# Shaping a minibinder for a bacterial GrpB family protein

The starting design is a 63-residue minibinder that lays two helices against a bacterial GrpB family protein.

Target: METLEAKIARVVKEEVAVVPYDPRWPAMFAEERRHLLSCLPHDLVGRIEHFGSTAVPGLAAKPIVDILVEVTSLDATRQRIVPILEAQGYDYFWRPSWGDDTPPFYAWFIKRDMNGDRTHHIHMVEAHFEHWDRLKFRDYLIAHPDVAREYGELKLRLSHAHHDDRVSYTAAKGDFIKRVTGKAKGERTPP

Starting binder: MISFDELIDFLLEILKILSSMMRYVEEESDRNGATPESKRLYKYLRRRRYRVQSILLNFYESR

Modelled complex:
Amino acid sequence: METLEAKIARVVKEEVAVVPYDPRWPAMFAEERRHLLSCLPHDLVGRIEHFGSTAVPGLAAKPIVDILVEVTSLDATRQRIVPILEAQGYDYFWRPSWGDDTPPFYAWFIKRDMNGDRTHHIHMVEAHFEHWDRLKFRDYLIAHPDVAREYGELKLRLSHAHHDDRVSYTAAKGDFIKRVTGKAKGERTPP
Amino acid sequence: MISFDELIDFLLEILKILSSMMRYVEEESDRNGATPESKRLYKYLRRRRYRVQSILLNFYESR
Repeated sequence: METLEAKIARVVKEEVAVVPYDPRWPAMFAEERRHLLSCLPHDLVGRIEHFGSTAVPGLAAKPIVDILVEVTSLDATRQRIVPILEAQGYDYFWRPSWGDDTPPFYAWFIKRDMNGDRTHHIHMVEAHFEHWDRLKFRDYLIAHPDVAREYGELKLRLSHAHHDDRVSYTAAKGDFIKRVTGKAKGERTPP
Repeated sequence: MISFDELIDFLLEILKILSSMMRYVEEESDRNGATPESKRLYKYLRRRRYRVQSILLNFYESR
């Protein structure tokens, strides 16, 4: 059995470049959705949504398809879904939403291709989890192509100019996401 | 200046130390009985371990 430390050590130094939008990303989502529905307990699985930058047509992104799965119970997910996906070679992590052991938690899965490259990040969460607001961000960018272009340019500039400065890149991207999500929800942009 | 790889290696070492300390507290509790103090220490270590895990996994997810 691989320890958490060993699993993280194996993968954490991987790096994935931002690339131009690939029109195959929606099909990659659809294929994975069909697969999950074909092998997971139907009583546990609700909504399955494509989110993140690959869900926005024309947006440059890291070529990793983000999927948000509604589950009725995270406890049952750990008992019944995790063994199914790990047996198929998915990497699994149990992650806290807030960065420490404060609930809620969620199940996070990594799918890889035959070359070992990450292709999908699968987030399994219960209903009313704040991650569902990420769909509003997605929809806003789809409806506002100029805002989506601005976001793509921000990601490319930060990626190229600050390869060694992950904190600065993460902060700038986070501020953008927070402002745009606020607009998508009808909230005023914070100062 | 510390490189990104050096930062990752440092955080991985901290993760290992926290895991070892948690195992020690758990084994000591099994041998000699858990106390309110040992339970609090275990929870404290677990919280820190999740914080380190979260930092590392956020790097992995965003890279």

Binder helix 1 runs along the target helix bearing E5, I8, V12 and K13. Helix 2 touches that helix too, and reaches across target F93 to P96 and the acidic loop at target D100 and D101. All structures and outcomes here come from computation, and none has been measured.

Each trial modifies the reference, meaning the best design so far. Residues belong to the binder unless marked as the target's.

## Trial 1: L15Y/L56W

L15 rests against target E5, and L56 against target I8 and V12. Does making both aromatic hurt binding?

Result: Yes, predicted binding suffers greatly, and the reference stays. No reliable pose emerges. Tryptophan may be too bulky beside the target helix, though either substitution could be responsible.

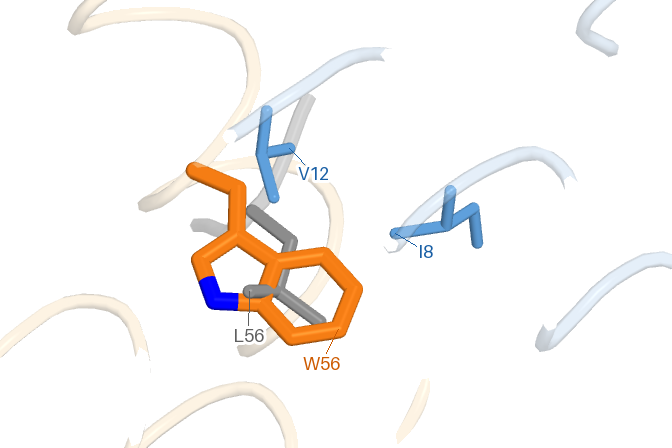
L56W beside target I8 and V12, with the old side chain gray, the new one orange and target residues blue. Each close-up shows one of several predicted models, with close polar atoms joined by dashes; only those that persist from model to model count as bonds in the text.

## Trial 2: D9Q/Y60F

D9 forms a salt bridge with target K13. Y60 touches target V11 and V12, and its backbone hydrogen-bonds to target R118. Does the variant bind more or less avidly?

Result: Apparently neither; predicted binding looks unchanged, so the reference stays. Q9 loses the bridge, while F60 keeps the tyrosine's contacts. Both the bridge and the hydroxyl seem dispensable here.

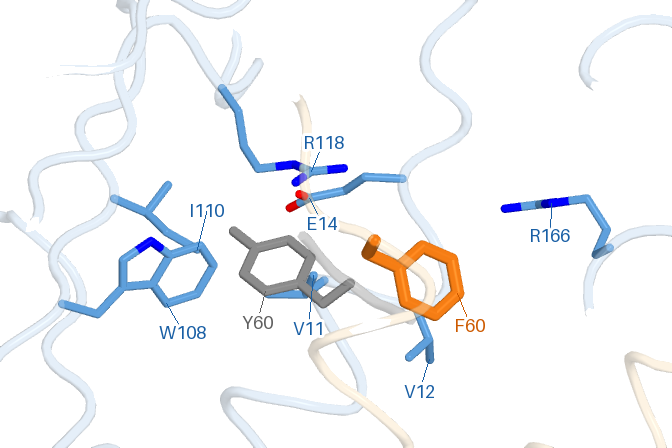
Y60F near target V11, V12 and R118.

## Trial 3: L57P/F59R

In helix 2, L57 lies against target F93, R95 and W108, while F59 grazes target R166. Do these substitutions make the binder stick better?

Result: No, predicted binding is far worse, and both are dropped. The binder cannot be placed with confidence. Proline lacks the backbone NH that a helix needs, so it probably distorts this contact region.

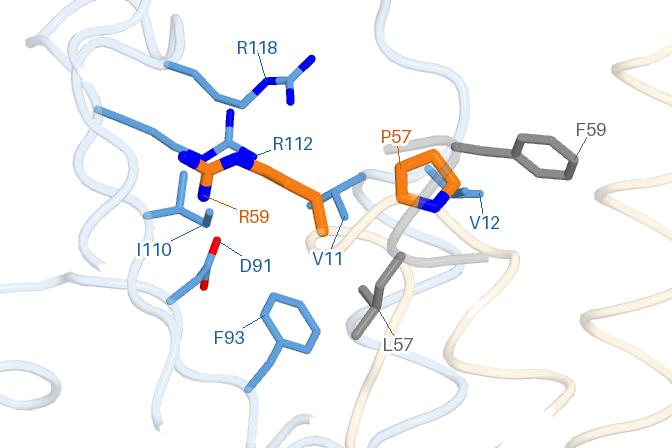
L57P/F59R overlaid on the earlier design's pose, near target V12, F93 and R118.

## Trial 4: Y50T/L56F

Y50, in helix 2, nestles among target P96, D100, D101 and F105; L56 meets target I8 and V12. Does this pair harm binding?

Result: Yes, modelled binding falls sharply, and the reference stands. There is no dependable pose to inspect. Threonine probably cannot fill the tyrosine's space, and an aromatic at 56 may again crowd the interface.

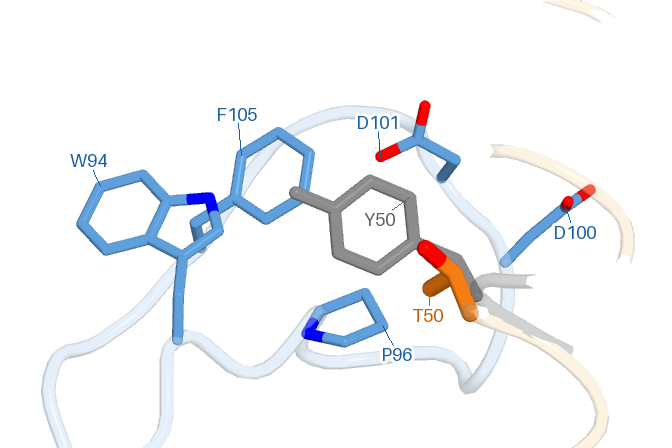
Y50T among target P96, D100, D101 and F105.

## Trial 5: S19K/R47H

S19, in helix 1, hydrogen-bonds to target E5. R47, in helix 2, touches target D100 and forms a salt bridge with target D101. Is binding tighter or looser afterward?

Result: Far looser, the prediction says, so neither is kept. The pose is uncertain. Histidine, short and mostly neutral, is probably a poor partner for the acidic loop, but K19 may contribute too.

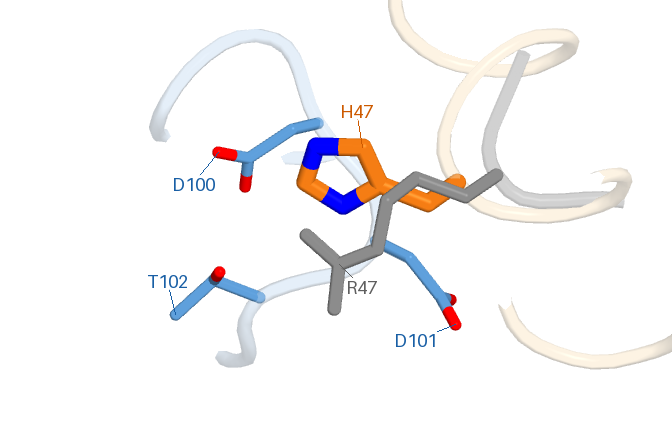
R47H beside target D100, D101 and T102.

## Trial 6: F4T/E61K

F4, early in helix 1, leans on target R166. E61, in the C-terminal tail, forms a salt bridge with target R95. Does the variant hold on better?

Result: No, computed binding is much worse, and the reference remains. No convincing complex forms in the model. Lysine could repel target R95, while threonine removes a broad contact surface.

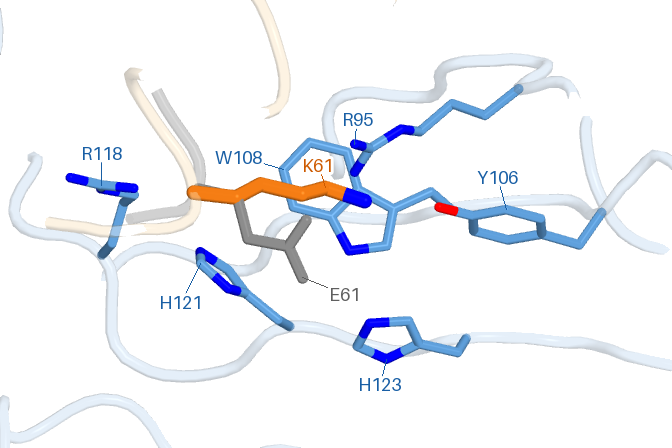
E61K overlaid on the earlier design's pose, near target R95, W108 and H121.

## Trial 7: Y50W/L57Y

Y50 sits by target P96 and F105, and L57 by target F93, R95 and W108. Does enlarging both cost affinity?

Result: Yes, predicted affinity drops steeply, and both are discarded. With no trustworthy pose, the reason is tentative: one or both sites may lack room for a larger side chain.

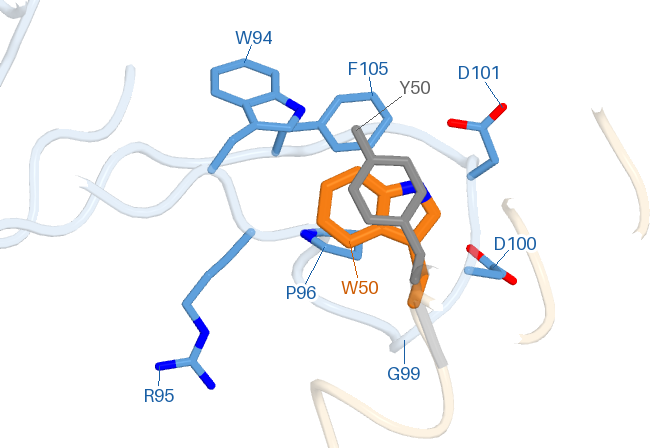
Y50W near target W94, P96 and F105.

## Trial 8: S54N/E61Q

S54, in helix 2, touches target G99, and E61 pairs with target R95. With amides at both positions, does the binder bind more or less avidly?

Result: Less avidly in the model, so the reference stays. N54 still touches target G99. Q61 hydrogen-bonds to target R95 and meets target W108, while R63 gains contacts with target V12, E15 and K62. These additions may not repay the lost charge pairing.

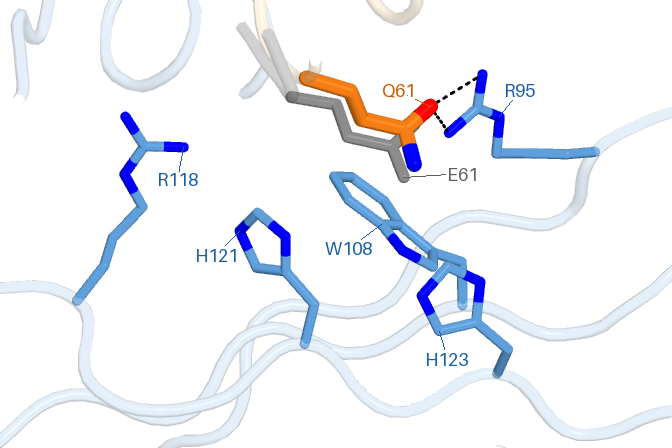
E61Q beside target R95 and W108.

## Trial 9: R47A/E61L

R47 and E61 form salt bridges with target D101 and R95, respectively. Do nonpolar replacements make the binder stick better?

Result: No, predicted binding worsens, and neither carries forward. A47 scarcely reaches the acidic loop, and L61 settles against target W108. Losing the bridges is a plausible cause, though their shares cannot be separated.

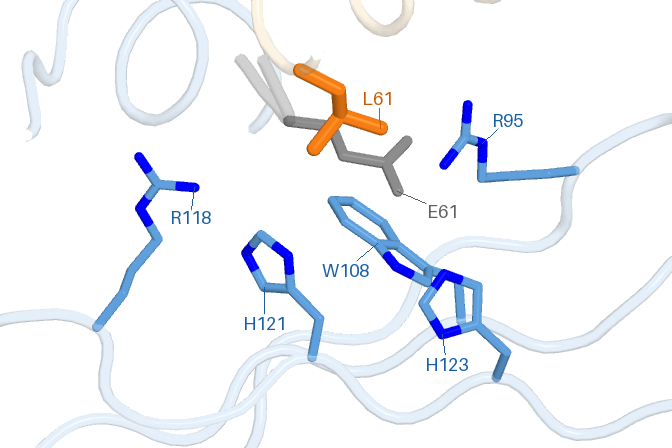
E61L near target R95 and W108.

## Trial 10: L15F/R63Y

L15 touches target E5, while the terminal R63 has no stable partner. Do aromatics here hurt binding?

Result: No, they are predicted to help, and this variant becomes the reference. F15 spreads across target L4, E5 and I8. Y63 lies against target F51, R134 and I177 and hydrogen-bonds to that arginine, while its backbone bonds to target Y151 and K173.

The rings probably bury enough surface to outweigh the losses: I8 and L56 leave target V12, and S19 loses its hydrogen bond to target E5. Neither substitution can take sole credit.

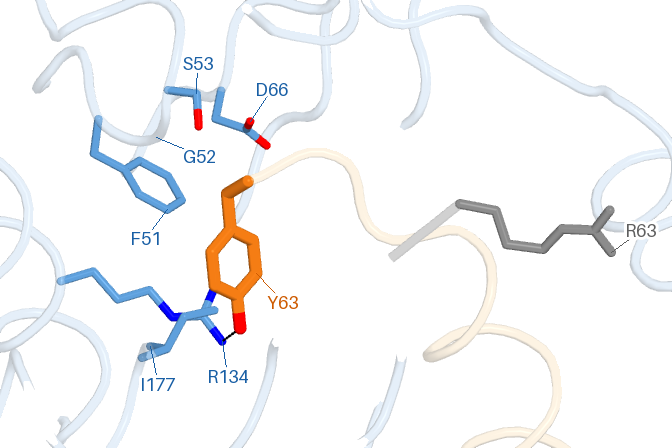
R63Y near target F51, R134 and I177, with the earlier binder overlaid on the variant's pose.

## Trial 11: D9E/K16F

In helix 1, D9 pairs with target K13, and K16 only brushes target E5. Does binding strengthen or weaken?

Result: It is predicted to weaken, so the reference holds. E9 has no lasting contact, and F16 rests on target E5. Farther away, F59, E61 and S62 lose contacts with target V167, K62 and I64, respectively. Since losing the D9 bridge was tolerated in trial 2, these distant shifts may matter more.

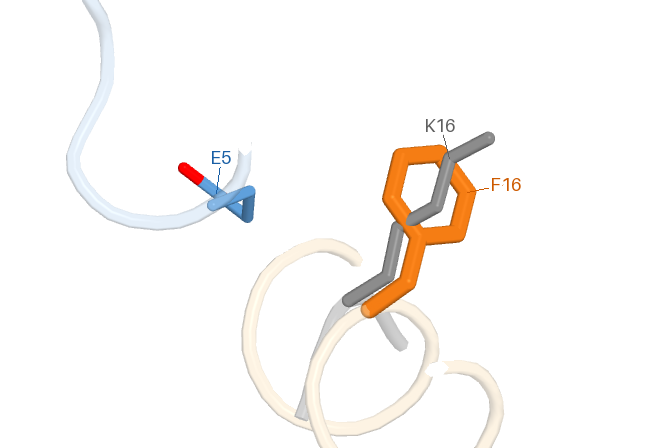
K16F beside target E5.

## Trial 12: E61D/S62D

E61 pairs with target R95, and its backbone bonds to target K62. S62 touches target I64 and hydrogen-bonds to target D66 and H121. Do two aspartates improve the grip?

Result: No, predicted binding stays roughly where it was, as does the reference. D61 keeps the salt bridge. D62 switches to target K62 and a salt bridge with target K155, while F59 and Y63 lose some packing. Gains and losses plausibly cancel.

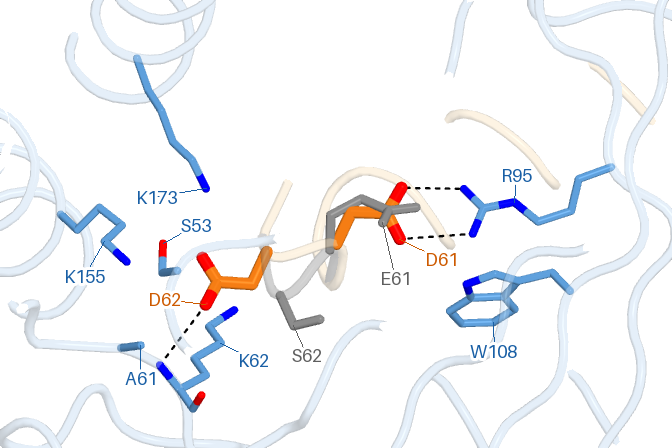
E61D/S62D near target K62, R95 and K155.

## Trial 13: K16F/Y60Q

K16 grazes target E5. Y60, at the end of helix 2, touches target V12 and hydrogen-bonds to its backbone. Does this pair damage binding?

Result: No, predicted binding improves, and both substitutions join the reference. F16 rests on target E5. Q60 keeps the tyrosine's contacts, adds target V11 and hydrogen-bonds to target R118, while L56 regains target V12.

A slim, polar amide may suit this spot better than a ring. K16F also appeared in the unfavorable trial 11, which hints at Y60Q, but neither substitution is tested alone.

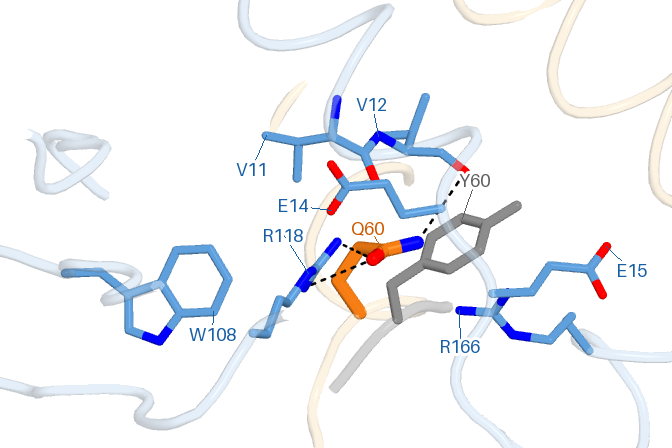
Y60Q among target V11, V12 and R118.

## Trial 14: F16L/R51K

F16 lies against target E5, and R51, in helix 2, skims target G99 and D100. Does the variant bind more or less avidly?

Result: Neither, it seems; computed binding is about the same, and the reference stays. L16 still meets target E5, and K51 touches target D100. Both positions appear to tolerate these similar side chains, although R23 loses a salt bridge with target E5, and L56 and L57 leave target I8.

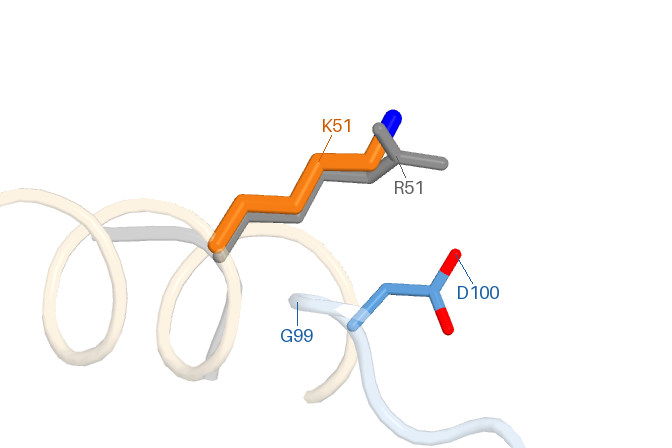
R51K beside target G99 and D100.

## Trial 15: R51H/L57R

R51 hardly reaches the acidic loop, whereas L57 sits against target I8, F93 and R95. Does this pair make the binder stick better?

Result: No, predicted binding is far worse, and both are dropped. No pose is credible. R57 is the likelier cause, since it would bring positive charge into a largely hydrophobic patch beside target R95.

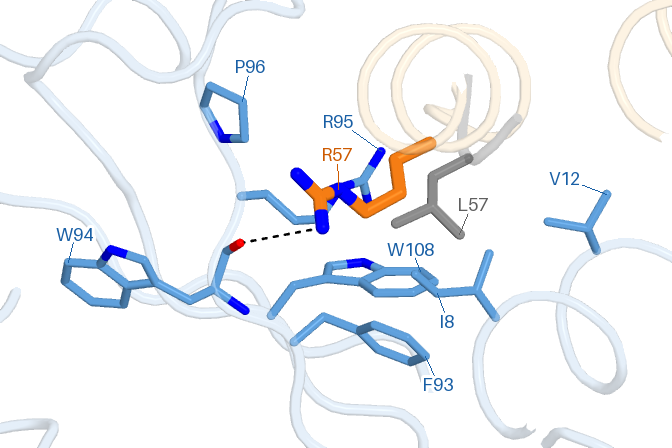
L57R among target I8, F93, R95 and W108.

## Trial 16: L57F/E61D

L57 contacts target I8, F93 and R95, and E61 pairs with that same arginine. Do these substitutions hurt binding?

Result: Yes, modelled binding suffers, and the reference stays. F57 additionally reaches target V12 and W108, and D61 keeps the bridge. However, L56, N58 and Q60 lose contacts with target I8, R95 and V11, respectively. Because E61D was tolerated in trial 12, the larger ring may be displacing its neighbors.

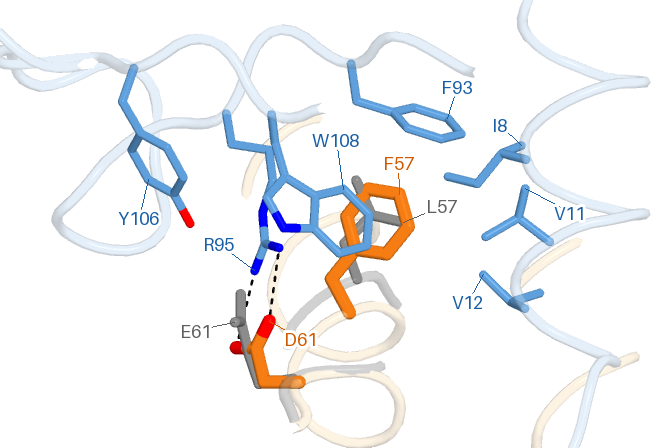
L57F/E61D near target I8, F93, R95 and W108.

## The final design

The best design is L15F/K16F/Y60Q/R63Y, from trial 13. It has a confidently modelled interface and is predicted to bind far better than the start.

Final binder: MISFDELIDFLLEIFFILSSMMRYVEEESDRNGATPESKRLYKYLRRRRYRVQSILLNFQESY

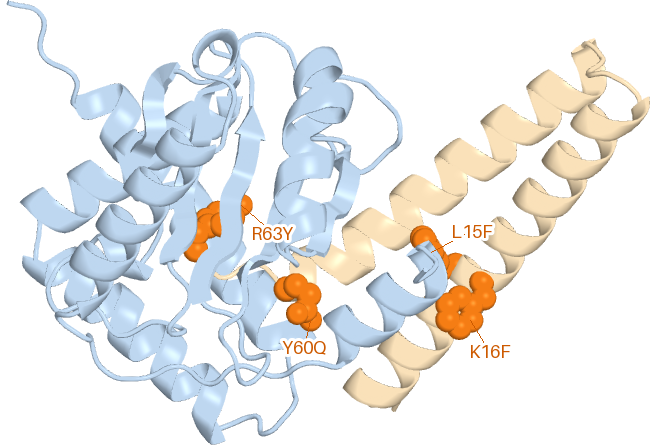
The final complex, with the target pale blue, the binder pale orange and the substituted side chains as orange spheres.

## What this target wants

Along the target helix from L4 to V12, the predictions favor hydrophobic cover from binder L12, F15 and L56, with glutamine hydrogen-bonding at 60. Position 16 accepts phenylalanine or leucine. On helix 2, they favor tyrosine at 50, against target P96 and F105, and leucine at 57, against target F93. A terminal tyrosine at 63 extends the interface to target F51, R134 and I177.

They also favor complementary charges: arginine at 47 for target D101, and an acidic residue at 61 for target R95.

The predictions disfavor variants with aromatics at 56, threonine or tryptophan at 50, or proline, arginine or aromatics at 57, along with those that give up the original charge at 47 or 61. Because substitutions always come in pairs here, each single-position preference remains an inference.